# Editing a minibinder against a DNA polymerase V subunit

The target is the autoproteolytic subunit of translesion error-prone DNA polymerase V from Chitinophagaceae.

Target sequence: MGFPSPAADYIEDRIDLNEVLAPNPLSTFFFRNDGVNMVNAFIPPKALLVVDRSQTPVNGSIVVAVVNGEFVVRYLVINEIKCLLAAANPKVADIVLTGDFTAEIWGVVTGIVTQTKDLKPCTL

Starting binder sequence: GPFTKKSEEKFDELNEKTVEKMEERLEAKGDDLTVDDLEQIAADLIVENNGFLQSAALRKILKAKRKQVGGASVEVLMAAVLAKAAQ

Backbone model:
Amino acid sequence: MGFPSPAADYIEDRIDLNEVLAPNPLSTFFFRNDGVNMVNAFIPPKALLVVDRSQTPVNGSIVVAVVNGEFVVRYLVINEIKCLLAAANPKVADIVLTGDFTAEIWGVVTGIVTQTKDLKPCTL
Amino acid sequence: GPFTKKSEEKFDELNEKTVEKMEERLEAKGDDLTVDDLEQIAADLIVENNGFLQSAALRKILKAKRKQVGGASVEVLMAAVLAKAAQ
Repeated sequence: MGFPSPAADYIEDRIDLNEVLAPNPLSTFFFRNDGVNMVNAFIPPKALLVVDRSQTPVNGSIVVAVVNGEFVVRYLVINEIKCLLAAANPKVADIVLTGDFTAEIWGVVTGIVTQTKDLKPCTL
Repeated sequence: GPFTKKSEEKFDELNEKTVEKMEERLEAKGDDLTVDDLEQIAADLIVENNGFLQSAALRKILKAKRKQVGGASVEVLMAAVLAKAAQ
């Protein structure tokens, strides 16, 4: 083979998943979701979460938090009235953060990787 | 408020331990290291320790090993690792 292929000459159009998913590689970590708490947010069991620890969580962020020493993946709901970690699964209770209870937000979920073979058809 | 940041040093230590384990398993393969081994070892370690693996650290390790296992680009290797970790 004495010369590069035409595809090699056009490599610059190739999508680099690292640039899309992890633009902040020093603050970005990978976290495997093991539960069903966020299935209605397109985060099934075994989904890989891309978590950026440099981002400030806001109302509506999906976060990885530590609650009672356990990692959980939840929506952050914080406004003038409420402070809670909400599930995206009607069968899973929200975690209400009242005065005697604290959590640590570890990082903000900025990307989700899952293989479609692991998804189940909607039964609704 | 109800949120703290007490554990940041602990999580940094967990990431460092994950990197050490990865390097140990890669070194244990020695000259027998294959591209599939590299990808699977990295994916397993992302999963095993609650995923405390910094993207920059993973990229650095893949870059260091890529020529040994057949010269795939770091980008191709990274995509394969993430796909394996997401199974």

All structures and binding effects described here are computed, not measured.

## K6Y, L58P and A85V

Binder K6, in the N-terminal loop, grazes target E104; L58 in helix 3 rests on target F30; and A85 in helix 4 meets target L48. With these changed to tyrosine, proline and valine, computed binding goes down sharply, and the starting design remains the incumbent.

The variant cannot be placed reliably on the target. Proline lacks the backbone NH that a helix needs, which makes L58P a suspect, although the edits are not separated.

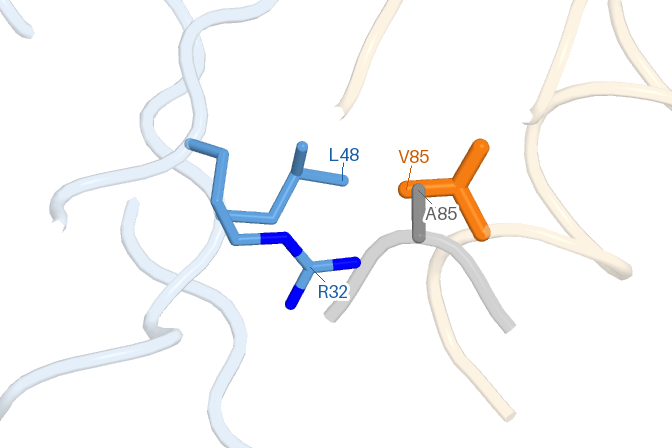
Binder edit A85V near target R32 and L48, with the old side chain in gray, the new one in orange and target residues in blue. Throughout, dashed lines are the polar contacts of just the one model drawn; the text follows the consensus of the predictions, so the two can differ.

## E8Q, Q54K and A56S

In the binder, E8 of helix 1 brushes target R53 and E104. Loop residue Q54 touches target L26 and F29 and hydrogen-bonds to the L26 backbone. A56 of helix 3 lies against target P25 and L26, with a backbone hydrogen bond to P25.

The three edits are predicted to destabilize the complex and are dropped. No dependable arrangement emerges, so the contacts cannot explain the loss.

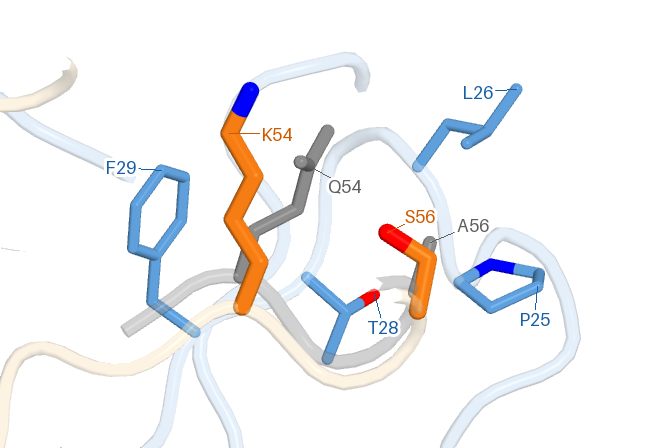
Q54K and A56S beside target P25, L26, T28 and F29.

## E75Q, A83G and A86F

These edits all fall in binder helix 4. E75 touches the similarly charged target D16, the backbone of A83 hydrogen-bonds to target Q115, and A86 meets target V113. The variant is expected to be a much weaker binder and is set aside.

Its placement is uncertain. Any relief of charge repulsion may be outweighed by glycine loosening the helix or phenylalanine crowding the site.

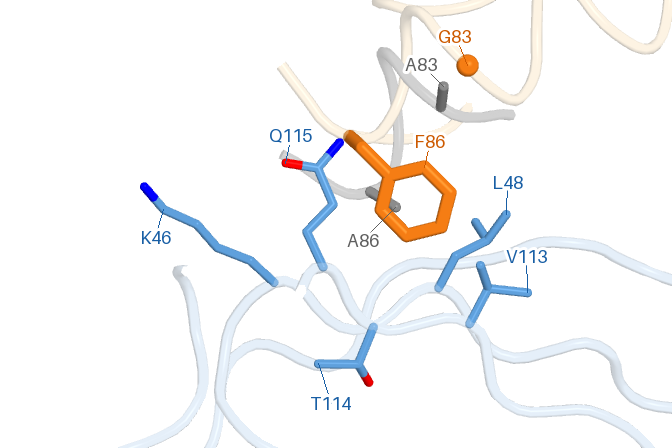
A86F and A83G with target K46, L48, V113 and Q115.

## Q54F

Phenylalanine replaces the binder loop glutamine that contacts target F29 and hydrogen-bonds to the backbone of target L26. The modelled interface improves, and this variant becomes the incumbent.

F54 gives up the hydrogen bond and lies against target L26, S27 and R53. A flat ring plausibly suits both the leucine and the broad face of the arginine. Nearby, target R53 gains a salt bridge with binder E8 and a contact with F11, while binder F52 reaches target F29. In exchange, binder F3 leaves target C83 and L97, and S7 loses its backbone hydrogen bond to target E104.

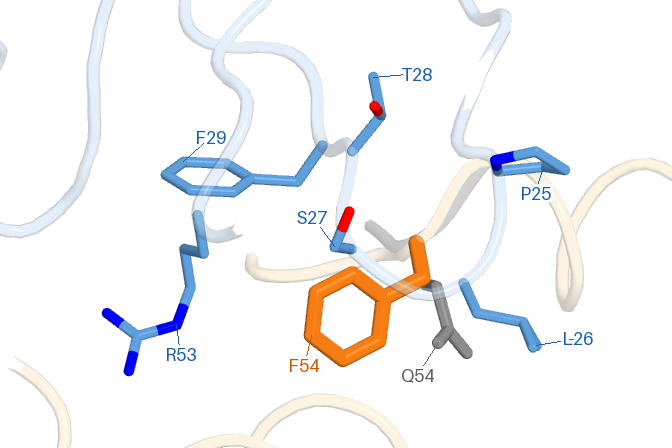
Q54F among target L26, S27, F29 and R53.

## Q87H

The binder's C-terminal glutamine, whose backbone hydrogen-bonds to target R32, becomes histidine. This edit is predicted to be severely damaging, so Q87 stays.

The variant has no reliable bound structure. Histidine could in principle make the same backbone bond, so the contacts do not explain the result.

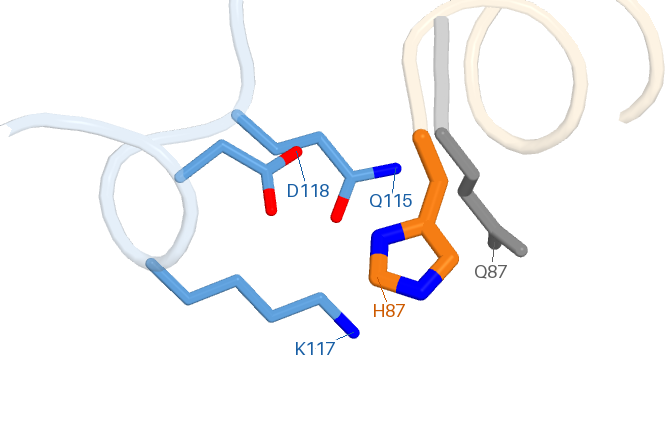
Q87H near target Q115, K117 and D118.

## K6R, R66S and A83G

Neither binder K6 in the N-terminal loop nor R66 in helix 3 touches the target consistently, while A83 has its backbone bond to target Q115. Together the edits send computed binding far down, and none is kept.

No trustworthy complex is obtained. Serine and glycine both favor helices less than the residues they replace, so a less stable binder fold is one possibility.

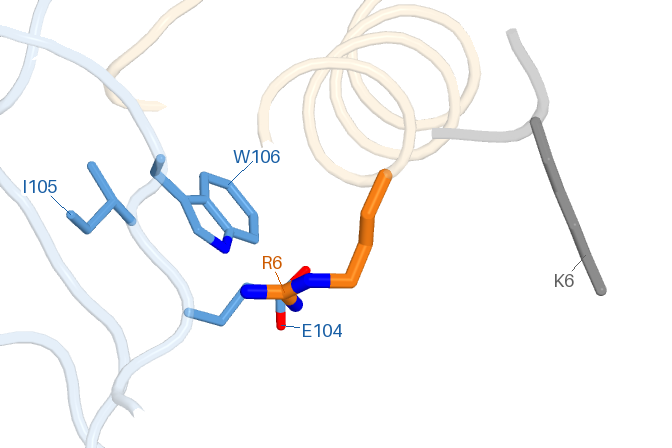
K6R near target E104, I105 and W106, with the variant superimposed on the earlier design's pose.

## K6R, E8D and E20K

Binder K6 and helix 1 residue E20 have no lasting target partner, and E8 forms a salt bridge with target R53. The combination is predicted to stabilize the complex, and all three edits join Q54F in the incumbent.

R6 lies along target E104, forms a salt bridge with it, and makes a backbone hydrogen bond with target R53. The shorter D8 preserves the bridge to R53, K20 stays off the interface, and binder F3 regains target C83 and L97. Arginine's reach toward an acidic partner is an attractive explanation, but no variant tests K6R alone.

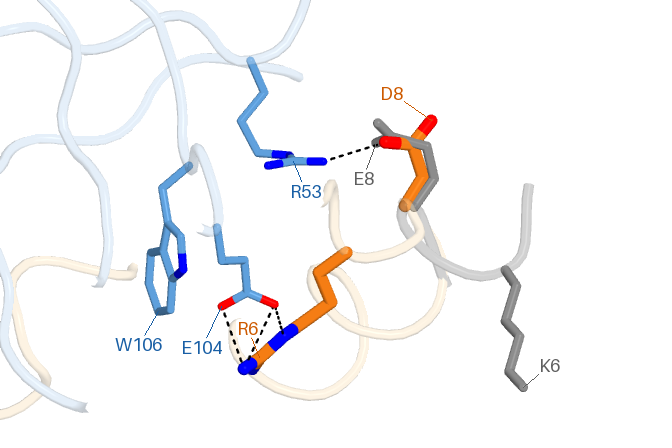
K6R and E8D with target R53, E104 and W106, with the old binder superimposed on the new pose.

## T4F

In the binder's N-terminal loop, T4 pairs its backbone with those of target A103 and I105. With phenylalanine here, computed binding is essentially unchanged, and the incumbent keeps threonine.

F4 contacts target L76 and I105, and the backbone pairing passes to binder K5. Binder F3 picks up target T98, while P2 loses its hold on target C83, L97 and A103. The segment appears to slip by a residue, trading old contacts for others of similar worth.

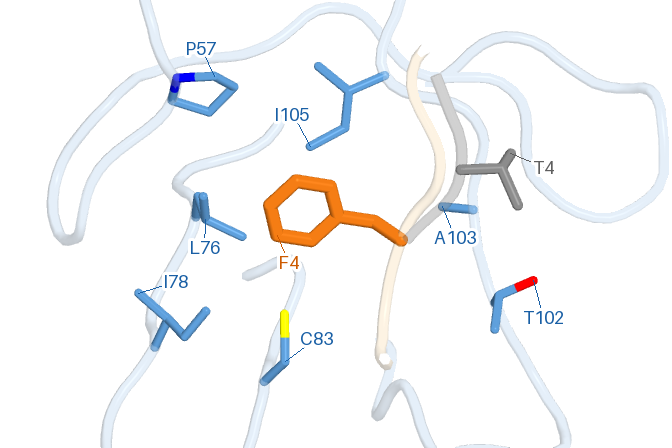
T4F beside target L76, I78, A103 and I105.

## A83G

This edit removes only the methyl group of binder A83, the helix 4 residue whose backbone bonds to target Q115. The modelled interface deteriorates, and alanine is retained.

G83 keeps the hydrogen bond. Elsewhere, binder R6 gains target W106, but F3 loses target L76, C83 and L97. Glycine's flexibility may alter how the binder sits. It could also contribute to the losses in both earlier combinations containing A83G, without necessarily accounting for their size.

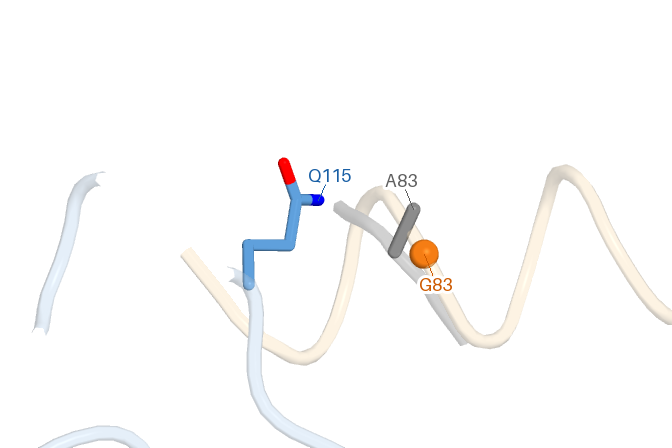
A83G next to target Q115.

## F54S

Serine replaces the binder loop ring that covers target L26, S27 and R53. A weaker binder is expected, and F54 stays.

S54 only skims target P25, L26, T28 and F29. Binder F11 shifts from target W106 to F29, while R6 gains contact with W106 and a backbone bond to target I105. Serine is probably too small to span the surface that the ring covers.

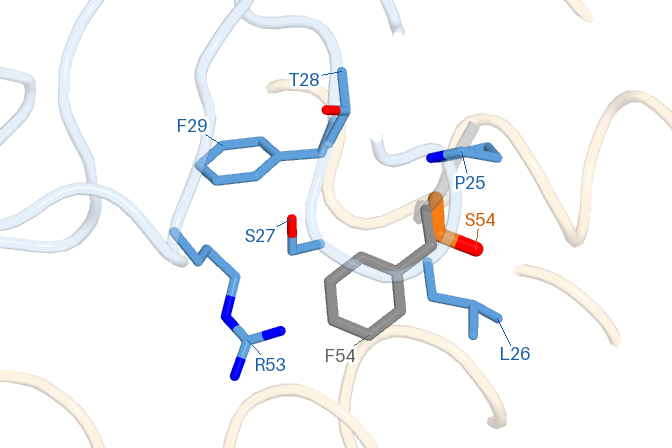
F54S among target P25, L26, S27, T28, F29 and R53.

## F11Q

F11, in binder helix 1, sits against target R53 and W106. Changing it to glutamine is predicted to destabilize the complex greatly, and the edit is rejected.

The variant finds no well-defined position on the target. Because the edit is made alone, it points to F11 as important, probably because a flexible polar amide cannot replace a ring against tryptophan and arginine.

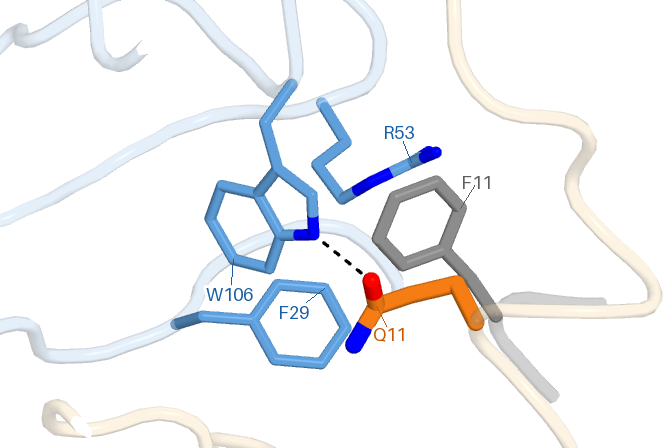
F11Q with target F29, R53 and W106.

## L14M, F52N and E75L

Binder L14 in helix 1 touches target W106; loop residue F52 contacts target F29, R53 and W106; and E75 adjoins target D16. Computed binding drops steeply with these edits, leaving the incumbent in place.

The new contacts cannot be read with confidence. Losing the F52 ring from an aromatic cluster is a plausible cause, though either companion edit may contribute.

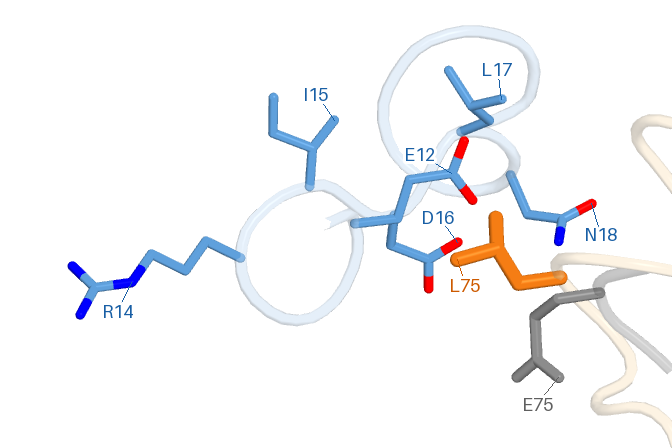
E75L near target R14, D16 and N18.

## P2F, F3V and A56M

At the binder's N-terminus, P2 touches target C83 and L97 and pairs with the A103 backbone. Binder F3 nestles among target L76, I78, C83, L97, A103 and I105, while A56 sits against target P25 and L26. The set is predicted to be highly damaging and is discarded.

No reliable binding mode is found. Valine may underfill the hydrophobic patch, or the larger residues at binder positions 2 and 56 may disturb backbone pairing.

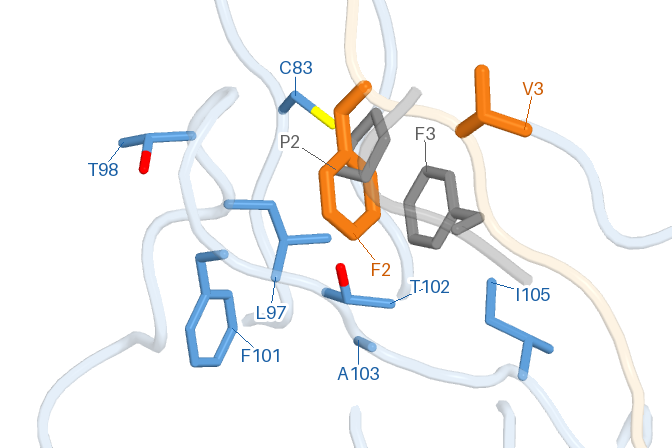
P2F and F3V with target C83, L97, A103 and I105.

## F3I, G51Y and M78H

Binder F3 occupies the hydrophobic patch around target L76 and I105, loop residue G51 has no regular target contact, and M78 in helix 4 leans on target F30. The modelled interface deteriorates badly, and the incumbent stands.

The variant's position is unresolved. Isoleucine lacks the ring's shape, tyrosine restricts a loop that may need glycine, and histidine brings polarity to a nonpolar contact. Any of these could matter.

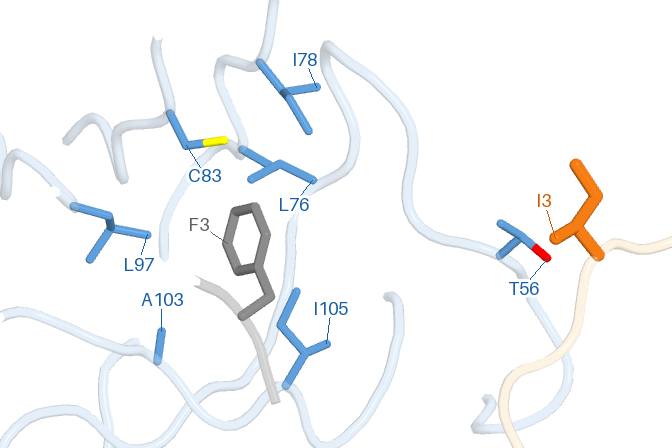
F3I among target L76, I78, C83, L97 and I105, with the variant superimposed on the earlier design's pose.

## F54Y

This edit adds a hydroxyl to the binder ring lying on target L26, S27 and R53. Computed binding goes up, and Y54 enters the incumbent.

Tyrosine preserves those contacts and adds a hydrogen bond to target R53. With no contacts changing elsewhere, that bond is the likely source of the gain: it adds a polar interaction without sacrificing packing.

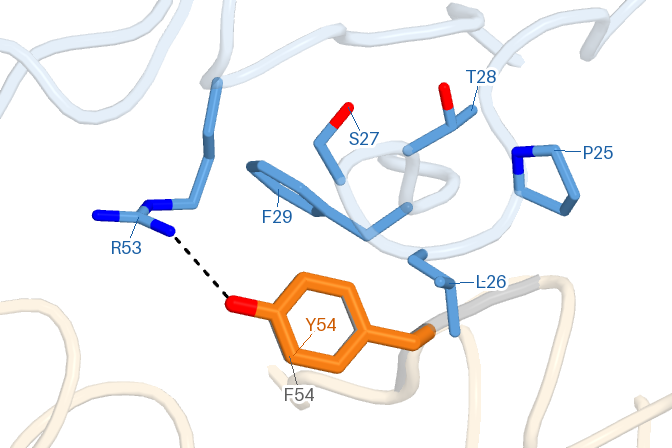
F54Y beside target L26, S27 and R53.

## V47I, F52M and A86P

V47 in binder helix 2 touches target R32, F52 lies among target F29, R53 and W106, and A86 meets target V113. A far weaker binder is expected from these edits, and they are not carried forward.

The complex is too uncertain to inspect. Proline may distort the end of helix 4, and methionine lacks the flat face of F52. Both variants that replace F52 fare poorly, but neither isolates it.

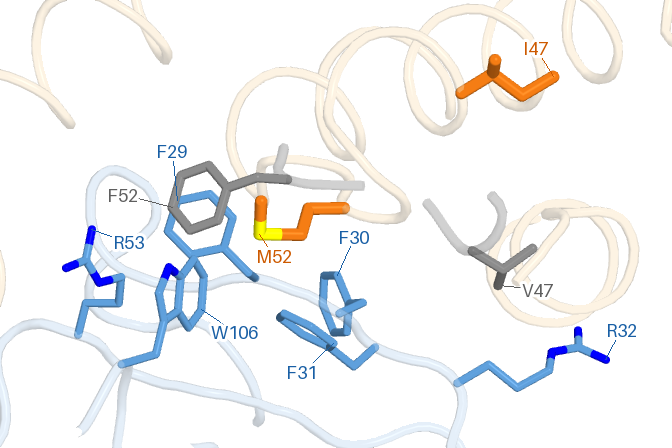
F52M and V47I with target F29, R32, R53 and W106.

## F11W, S55K and A83L

Binder F11 contacts target R53 and W106, and A83 bonds to target Q115. S55, in binder helix 3, fits against target P25, T28 and F30, hydrogen-bonding to N18 and pairing with the T28 backbone. Enlarging all three is predicted to destabilize the complex strongly, so the incumbent is unchanged.

W11 and L83 keep their predecessors' contacts. K55 retains the backbone pairing, touches target A22, P25 and F30, and reaches the backbones of N18 and A22. Binder F3 loses target C83, and the repulsion between binder E75 and target D16 eases. These modest changes do not explain so large a loss, though confining a charged lysine in a serine-sized site may be costly.

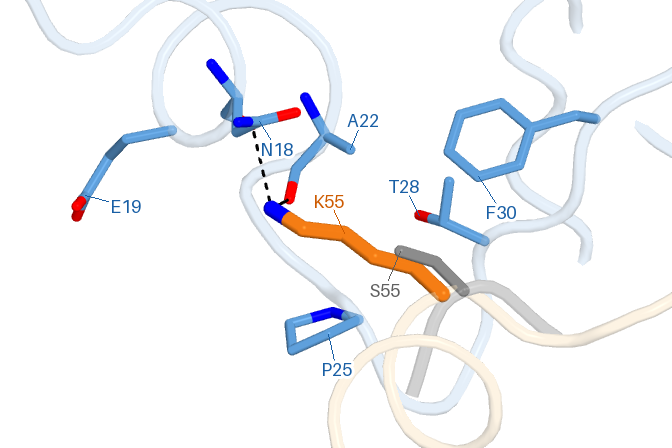
S55K among target N18, A22, P25, T28 and F30.

## Y54E

Glutamate replaces the binder tyrosine that covers target L26, S27 and R53 and hydrogen-bonds to that arginine. Computed binding falls a long way, and tyrosine is kept.

E54 makes only glancing contact with target P25, L26 and T28, and forms no salt bridge with R53. Binder R6 gains target I105 and W106, and F11 gains target F29, but F3 loses target C83 and L97. As with serine, the likely problem is the missing ring, for which a complementary charge appears to be no substitute.

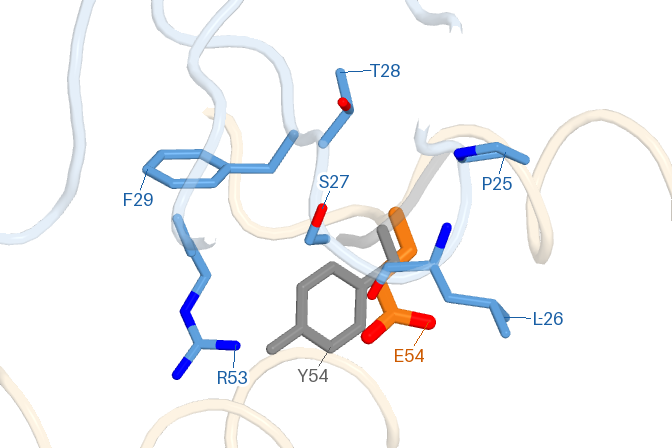
Y54E with target P25, L26, T28 and R53.

## The design with K6R, E8D, E20K and Q54Y

The best design overall carries these four edits and is expected to be a much stronger binder than the starting design.

Final binder sequence: GPFTKRSDEKFDELNEKTVKKMEERLEAKGDDLTVDDLEQIAADLIVENNGFLYSAALRKILKAKRKQVGGASVEVLMAAVLAKAAQ

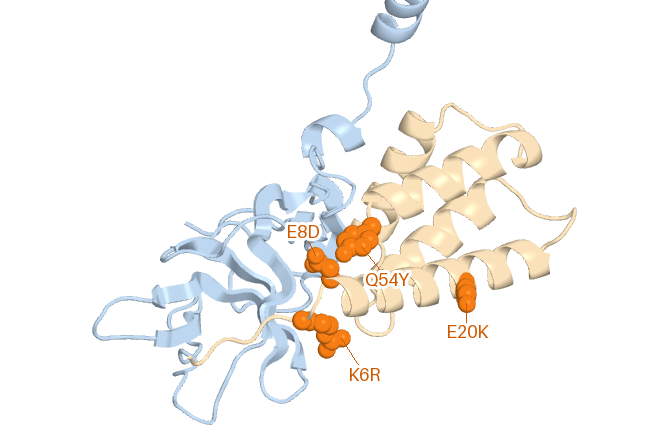
The whole final complex, with the target in pale blue, the binder in pale orange and side chains that differ from the start as orange spheres.

The predictions favor aromatic side chains around target R53 and W106. The clearest evidence is at binder position 54, where tyrosine surpasses phenylalanine, and glutamine, serine and glutamate all do less well than a ring. Binder F11 is also supported by a single edit, whereas the case for F52 rests on contacts and combined edits. Beside this cluster, the favored design pairs binder R6 with target E104 and binder D8 with target R53.

The rest of the modelled interface combines nonpolar packing with backbone hydrogen bonds. Binder F3 fills the patch around target L76, L97 and I105, flanked by the backbone pairing of P2 and T4. Small residues at binder positions 55 and 56 sit close to target P25 and T28, while binder I46, M78 and L82 cover target F30.

The predictions argue against replacing the rings at binder positions 11 and 54 with nonaromatic polar groups, and against G83 and H87. Less directly, they also discourage prolines within helices and bulky replacements for the small residues that lie against the target.